# Designing an antibody Fv against a DUF427 domain-containing protein

The target is a DUF427 domain-containing protein: MPKAIWNGAVLAESDKCEIVENNYYFPPDAIKREFFKDSSTHTTCGWKGVASYYSVEVDGQVNKDAAWYYPTPKDAAKNIAGYIAFWKGVKVEA

The starting Fv, with its heavy chain (HC) and light chain (LC) each numbered sequentially: VH: EVQLVESGGGLVQPGGSLRLSCAASGFTVYTSWIHWVRQAPGKGLEWVARINPRLSDIRYADSVKGRFTISADTSKNTAYLQMNSLRAEDTAVYYCAKNSPYTGGIFADVWGQGTLVTVSS VL: DIQMTQSPSSLSASVGDRVTITCRASQDISDNYANYLAWYQQKPGKAPKLLIYWADDLQSGVPSRFSGSGSGTDFTLTISSLQPEDFATYYCQQVLEDPYTFGQGTKVEIK

Co-folded model of the target and the binder:
Amino acid sequence: MPKAIWNGAVLAESDKCEIVENNYYFPPDAIKREFFKDSSTHTTCGWKGVASYYSVEVDGQVNKDAAWYYPTPKDAAKNIAGYIAFWKGVKVEA
Amino acid sequence: EVQLVESGGGLVQPGGSLRLSCAASGFTVYTSWIHWVRQAPGKGLEWVARINPRLSDIRYADSVKGRFTISADTSKNTAYLQMNSLRAEDTAVYYCAKNSPYTGGIFADVWGQGTLVTVSS
Amino acid sequence: DIQMTQSPSSLSASVGDRVTITCRASQDISDNYANYLAWYQQKPGKAPKLLIYWADDLQSGVPSRFSGSGSGTDFTLTISSLQPEDFATYYCQQVLEDPYTFGQGTKVEIK
């Protein structure tokens, strides 16, 4: 079962991830919300749309913008609407 | 405020031992990655070792493996580098550093002032 | 081990010049779009100071004239308008895998 791990904490765990461009996108109900903080950072992907970000906080340590999601993706990416992917030192174990 | 202070450097003969201390304040060593990085006189930086006490994560550079031991005393909020079988090439300023939470926990943003270790006959 | 090679080893420039320093990794130091590279500044007798992390993210309190770019194996530190306080030695470091190797350093001298 895929897990996202950072700083010794399991941030997300699900067997219902979507895999897009080799990234595990976790369902919104699979993340442990207490570790996630809102961010004002946005980026644009040409075919997926506008990404929003979360920062991740574990034990007072913050990993800025370590998670992204597409709240209103373009049609080609609607299967990951609201799903969360990770980078910047967050390890995904299958 | 976050601070690291190294101590324990000095002059030692080849084959000797020293123990360096890295006293931390403003954060908890137990949940942190602490690194030792050294710099020989007039030379560049060389990573030596790391520890995260909570995760039991300890790693060494090959150049010191088997001779150096990194440890922590979480009750004193202090990390240590026990250096045994010292060689002339171990002569350096030794820095301790910690990873910043705001840099993803893997980039060292707080460094101590360094402590000089001289290994000479 | 991942080797980090900096170029040039030293340079001399005037206040106001644009300065670039390059760093090449012996293998790809990216994972999942993130580049595991830091830039440090070190002045004589002082500890290194983190400037840039994740290859292009500016550390808090570092002047905006510093920037990082690059991906994969090739990275650049740029100082857009060199100031007198910028004379120092600059190091890149990879943090993808231990040992966390540094480049050999680039000494920047102000004319």

All structures and binding changes here are computed predictions, not experimental observations.

Candidate 1. Q: Would HC R54I/P101L make a stronger or a weaker binder? A: Much weaker, by prediction. In the starting design, HC Arg54 forms a salt bridge with target Asp59 and hydrogen bonds with target Asn7, while HC Pro101 rests against target Gln61. The variant has no reliable modelled pose. Isoleucine cannot supply arginine's polar bonds, which is a plausible cause, though the leucine may also contribute.

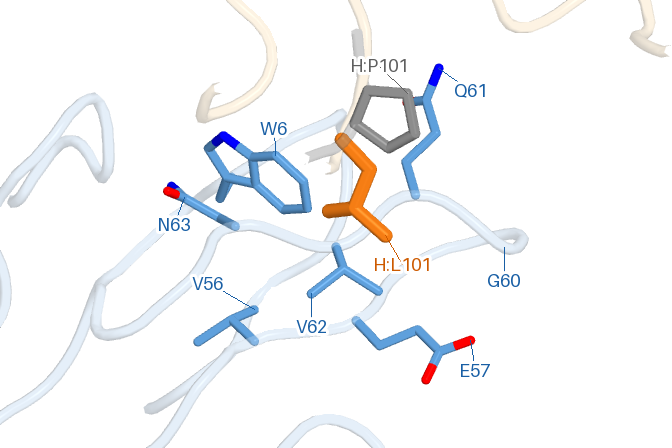
HC P101L laid onto the earlier pose near target Gln61 and Val62, with the old side chain gray, the new one orange and target residues blue. Here and below, any dashes link polar atoms that lie close in one sampled model; only those that persist from model to model count as bonds in the text.

Candidate 2. Q: Does LC D31Y/Y33N improve predicted binding? A: Yes. LC Tyr31 trades a salt bridge with target Lys91 for packing against that lysine and a hydrogen bond to the backbone of target Val92. LC Asn33 only grazes target Asn23, Trp68 and Trp87, which the old tyrosine engaged. Nearby, LC Asn32 loses its bond to target Asn23, and LC Trp54 gains contact with target Gly89. An aromatic ring suits lysine's long hydrocarbon stem, and may help outweigh the losses. Both mutations are kept.

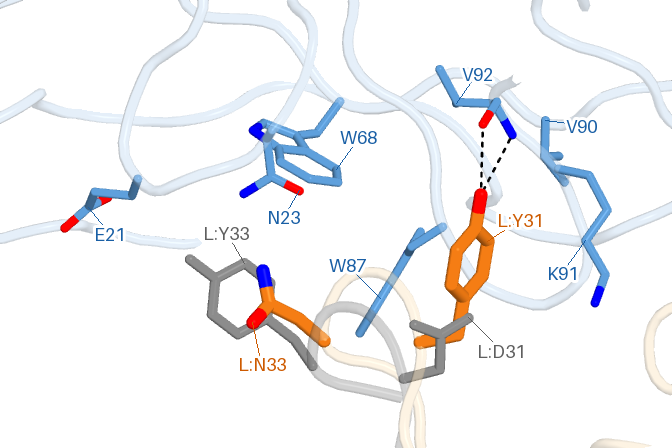
LC D31Y/Y33N with target Asn23, Trp68, Trp87, Lys91 and Val92.

Candidate 3. Q: Is HC S56G expected to increase affinity? A: No; essentially no change is expected. Neither serine nor glycine makes lasting contact with the target here, so removing the hydroxyl probably costs little and offers little. The mutation is not kept.

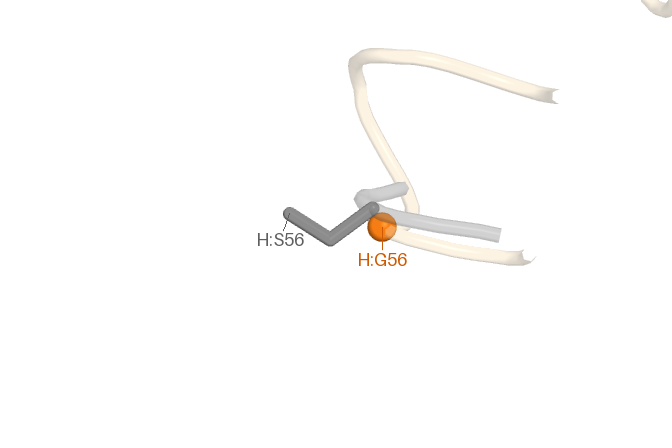
HC S56G, with no target residue close enough to draw.

Candidate 4. Q: Is HC L55I with LC Y36T better described as stronger or weaker than the best design so far? A: A far weaker binder is predicted. HC Leu55 only brushes target Asn7 and Gly8, whereas LC Tyr36 hydrogen bonds to the backbone of target Gly89. Threonine also has a hydroxyl but is probably too short to reach. With two mutations and no dependable pose, the cause remains uncertain.

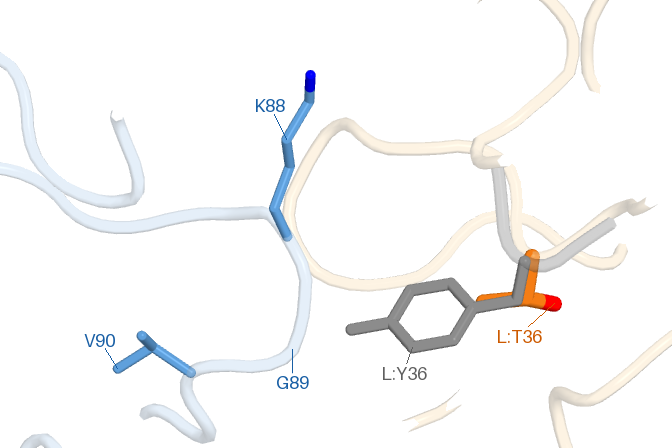
LC Y36T beside target Lys88, Gly89 and Val90.

Candidate 5. Q: Is HC S32T/P101K/I106F a gain or a loss for binding? A: A large predicted gain. HC Lys101 keeps proline's packing against target Gln61 and adds a backbone-to-backbone hydrogen bond with target Val62. HC Thr32 now just reaches target Gln61, while HC Phe106, like the isoleucine before it, has no steady partner on the target. Elsewhere, HC Leu55 settles against target Gly8, and hydrogen bonds from HC Thr31 to target Gln61 and HC Arg54 to target Asn7 disappear. Removing proline's ring may help the loop align with the target strand, but no mutation is isolated. All three carry forward.

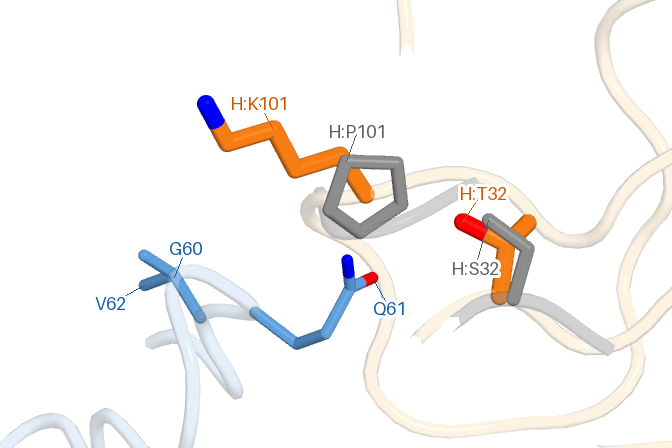
HC S32T/P101K near target Gly60, Gln61 and Val62.

Candidate 6. Q: Is HC K101P/T103D/G105S stronger or weaker than the best design so far? A: Far weaker in the model, which cannot place it reliably. Proline replaces the lysine that contacts target Gln61 and Val62. Before the change, HC Thr103 only skims target Val62 and Asn63, and HC Gly105 has no stable contact. Restoring proline while removing glycine may restrict the loop's shape, and the new charge could add a cost.

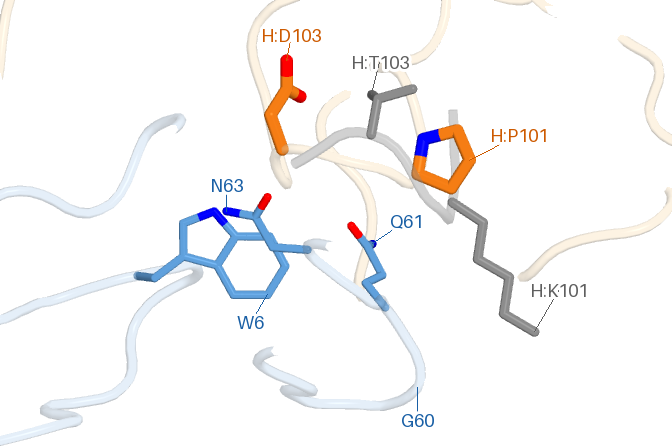
HC K101P/T103D with target Trp6, Gly60, Gln61 and Asn63.

Candidate 7. Q: Would HC R54L make a stronger or a weaker binder? A: Much weaker, the prediction suggests. HC Arg54 lies against target Asp59, pairs with its charge and hydrogen bonds to the backbone of target Asn7. Leucine offers neither charge nor side-chain hydrogen bonds, and no convincing pose emerges. This single mutation shows that the position matters, probably because of those polar interactions.

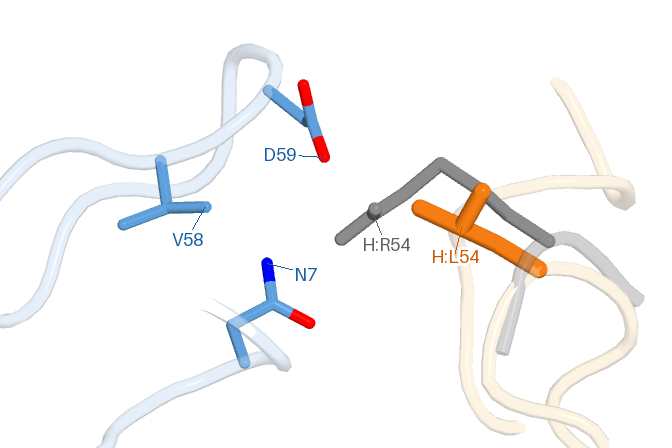
HC R54L beside target Asn7, Val58 and Asp59.

Candidate 8. Q: Does HC K101P/T103S with LC S30Y improve binding? A: No, predicted binding gets worse. HC Pro101 retains the backbone bond to target Val62 but loses the packing on target Gln61. HC Ser103 remains marginal, and LC position 30 stays clear of the target. LC Tyr31 loses its hold on target Lys91 and Val92, while LC Asn32 bonds to the backbone of target Val90 and cedes target Trp87 to LC Asn33. A rearranged light-chain loop may therefore share the blame with proline.

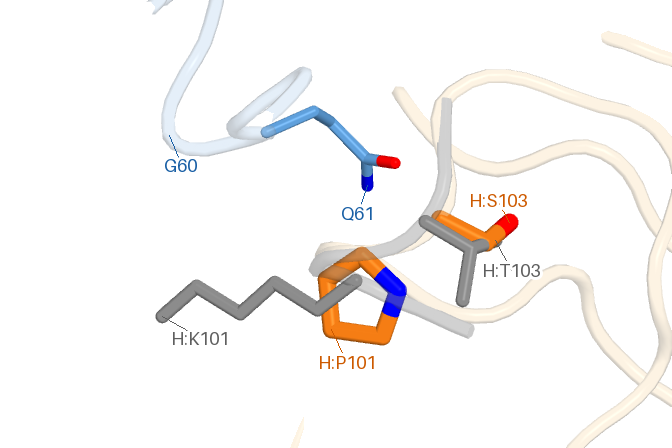
HC K101P/T103S near target Gly60 and Gln61.

Candidate 9. Q: Is HC S100G expected to increase affinity? A: Yes, an increase is expected. The contacts do not explain it: both residues only graze target Gln61, and packing is lost between HC Leu55 and target Asn7 and between HC Lys101 and target Gln61. Glycine may allow a more comfortable backbone shape for the loop. The mutation is kept.

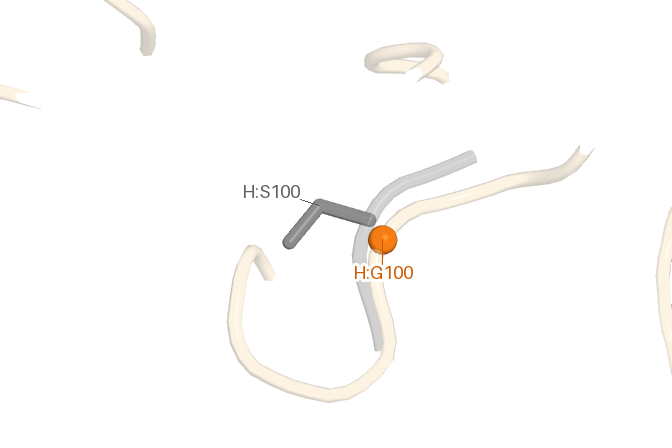
HC S100G, with no target residue near enough to show.

Candidate 10. Q: Which better describes HC T31V with LC N33D, stronger or weaker? A: Neither; it is predicted to bind about as well as the best design so far. HC Val31 rests against target Asp59 just as the similarly shaped threonine does, suggesting that the hydroxyl is dispensable. LC Asp33 turns a glancing contact with target Asn23 into a hydrogen bond, without a net benefit for the pair. Neither mutation is kept.

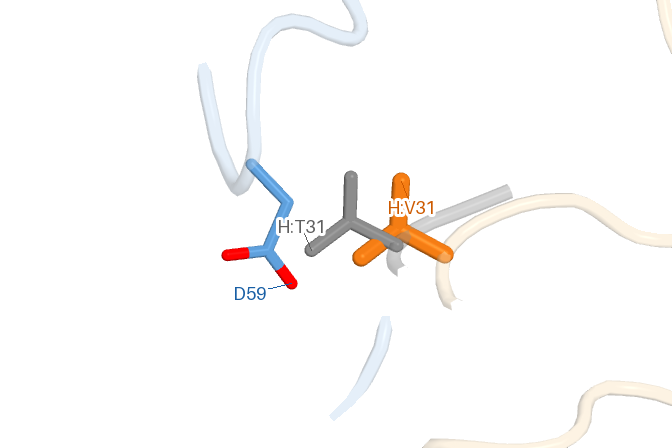
HC T31V beside target Asp59.

Candidate 11. Q: Is HC G100L a gain or a loss for binding? A: A large computed loss. Leucine gives up glycine's faint contact with target Gln61, and the effects spread. HC Lys101 loses its backbone bond to target Val62, while HC Thr31 and HC Leu55 stop packing against target Asp59 and Gly8. New backbone-mediated bonds with target Gln61, Lys64 and Phe86 do not compensate. The bulky side chain seems to shift the loop along the target.

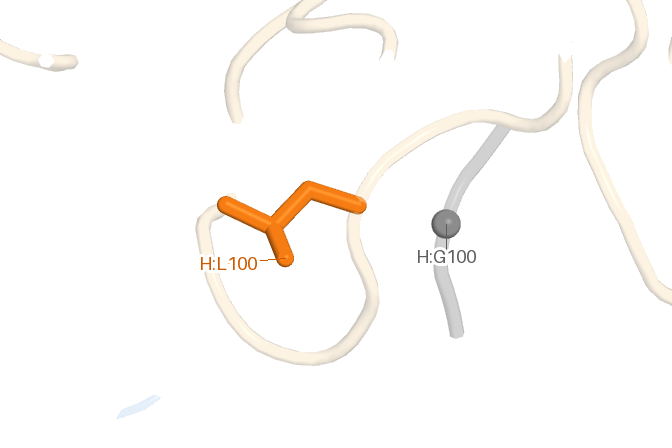
HC G100L, with no target residue within drawing range.

Candidate 12. Q: Is HC Y102D stronger or weaker than the best design so far? A: Predicted to be far weaker. The tyrosine lies against target Val62, whereas aspartate scarcely reaches target Val62 and Lys64. A short, charged side chain is probably a poor cover for hydrophobic valine. The HC Lys101 backbone bond and HC Thr31 packing also go, and added contacts with target Asn7 and Phe86 do not rescue the candidate.

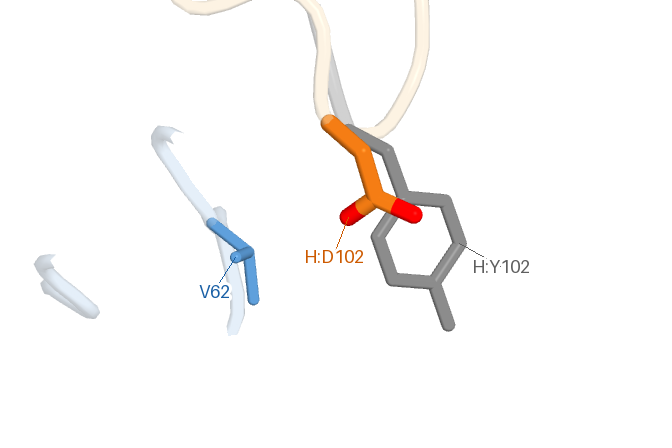
HC Y102D beside target Val62.

Candidate 13. Q: Would HC T32N make a stronger or a weaker binder? A: Neither; it seems equivalent in the model. Asparagine hydrogen bonds to target Gln61, which threonine only brushes. Such a bond may merely replace those both amides would make with water. HC Thr32 stays.

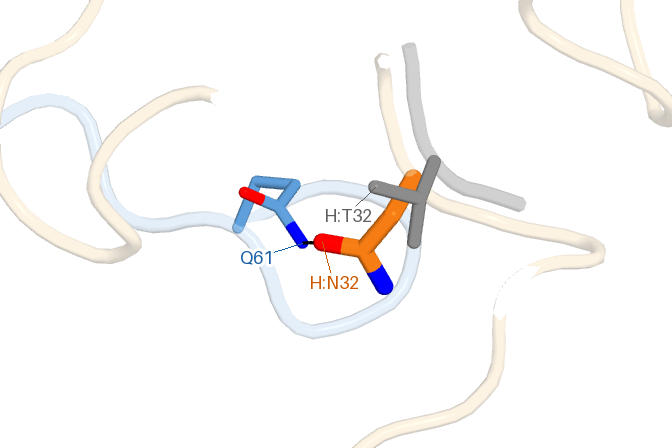
HC T32N beside target Gln61.

Candidate 14. Q: Does LC Y36V/W54L/D57N improve binding? A: No, predicted binding is much worse, with no trustworthy pose. The original residues surround one target loop: LC Tyr36 bonds to the backbone of its Gly89, LC Trp54 covers its Lys88 and Gly89, and LC Asp57 forms a salt bridge with that lysine. Removing two rings and a negative charge probably dismantles this grip, though their individual shares are unknown.

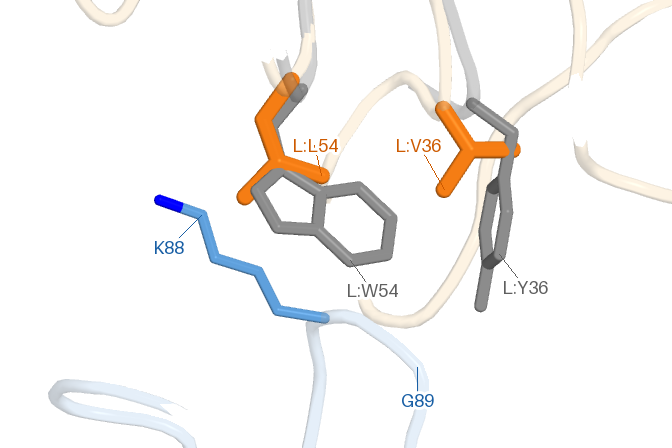
LC Y36V/W54L laid onto the earlier pose beside target Lys88 and Gly89.

Candidate 15. Q: Is HC L55Y with LC Y31K/Y36T expected to increase affinity? A: No; a steep decrease is expected. The model finds no settled pose, so only the old contacts offer clues. Tyrosine may crowd the spot where HC Leu55 meets target Gly8, LC Lys31 would bring a like charge near target Lys91, and LC Thr36 probably cannot reach target Gly89.

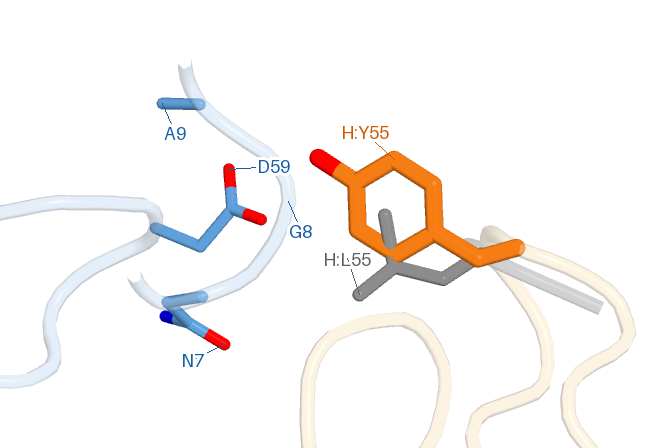
HC L55Y laid onto the earlier pose near target Asn7, Gly8, Ala9 and Asp59.

Candidate 16. Q: Is HC T32Y/G100A/G104N better described as stronger or weaker than the best design so far? A: A much weaker binder, as modelled. HC Tyr32 makes fuller contact with target Gln61, while HC Ala100 loses touch with it. HC Asn104 leans on target Trp6 but lacks glycine's backbone hydrogen bond to it. Contacts with target Asn7 increase, and HC Thr31 stops packing against target Asp59. The extra packing may be a poor trade for two glycines that let the loop fit closely.

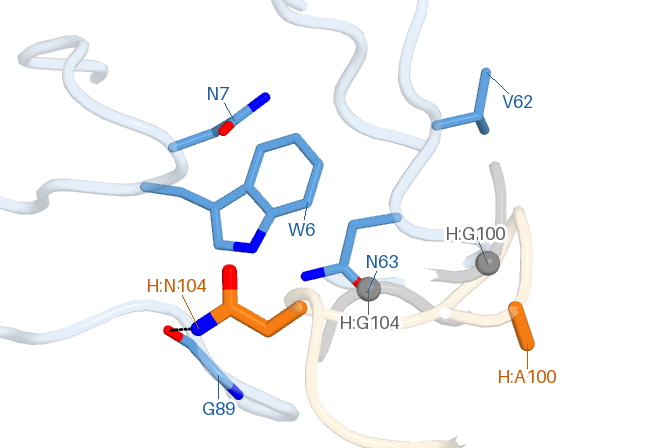
HC G100A/G104N with target Trp6, Asn7, Val62, Asn63 and Gly89.

Candidate 17. Q: Is HC G100A/G104R with LC Y31A a gain or a loss for binding? A: A heavy predicted loss, leaving the pose uncertain. Both glycines again acquire side chains, and arginine may not fit where HC Gly104 bonds to target Trp6. LC Ala31 also lacks the ring and hydroxyl available to meet target Lys91 and Val92. Any of the three could contribute.

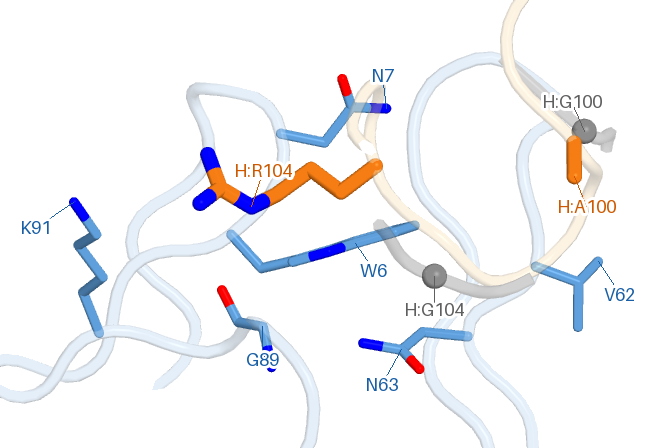
HC G100A/G104R laid onto the earlier pose near target Trp6, Val62, Gly89 and Lys91.

Candidate 18. Q: Is HC K101W with LC D57Q stronger or weaker than the best design so far? A: Far weaker, by prediction. HC Trp101 preserves the backbone bond to target Val62 and adds packing against target Gln61, and LC Asn32 gains a bond to the backbone of target Phe86. Neutral LC Gln57, however, gives up the salt bridge with target Lys88 and hardly meets it. That lost charge pair looks the likelier cause, though the tryptophan could carry its own cost.

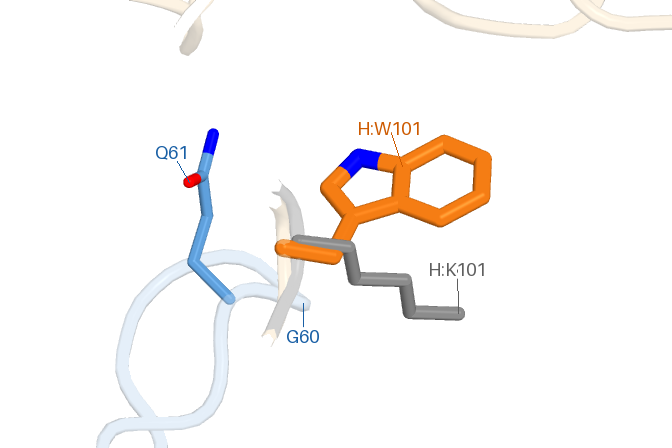
HC K101W beside target Gly60 and Gln61.

The best design overall is candidate 9, which carries HC S32T/S100G/P101K/I106F and LC D31Y/Y33N. It is predicted to bind far better than the starting design, and its interface is modelled with confidence.

Its sequence: VH: EVQLVESGGGLVQPGGSLRLSCAASGFTVYTTWIHWVRQAPGKGLEWVARINPRLSDIRYADSVKGRFTISADTSKNTAYLQMNSLRAEDTAVYYCAKNGKYTGGFFADVWGQGTLVTVSS VL: DIQMTQSPSSLSASVGDRVTITCRASQDISYNNANYLAWYQQKPGKAPKLLIYWADDLQSGVPSRFSGSGSGTDFTLTISSLQPEDFATYYCQQVLEDPYTFGQGTKVEIK

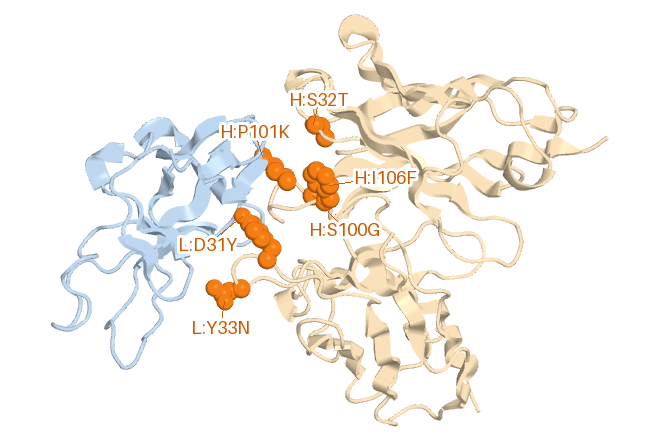
The final complex, with the target pale blue, the binder pale orange and side chains that differ from the start as orange spheres.

On the heavy chain, the predictions favor arginine at HC 54 opposite target Asp59, tyrosine at HC 102 against target Val62, and glycine at HC 100. Single mutations support each of these. Evidence from combined mutations also favors lysine over proline at HC 101, whose backbone pairs with target Val62, and glycine at HC 104, whose backbone bonds to target Trp6. Medium-sized side chains at HC 31 and HC 55 supply packing against target Asp59 and Gly8.

On the light chain, where no mutation is tested alone, the predictions favor aromatic residues and an acid around the target stretch from Lys88 to Val92. That means tyrosine at LC 31 for target Lys91 and Val92, tyrosine at LC 36 and tryptophan at LC 54 around target Gly89, and aspartate at LC 57 for target Lys88.

The predictions argue against removing either salt bridge, facing target Val62 with an acid, shrinking the light-chain rings in that stretch, or adding bulk at HC 100 or HC 104. Extra hydrogen bonds to target Asn23 or Gln61 bring no evident predicted gain.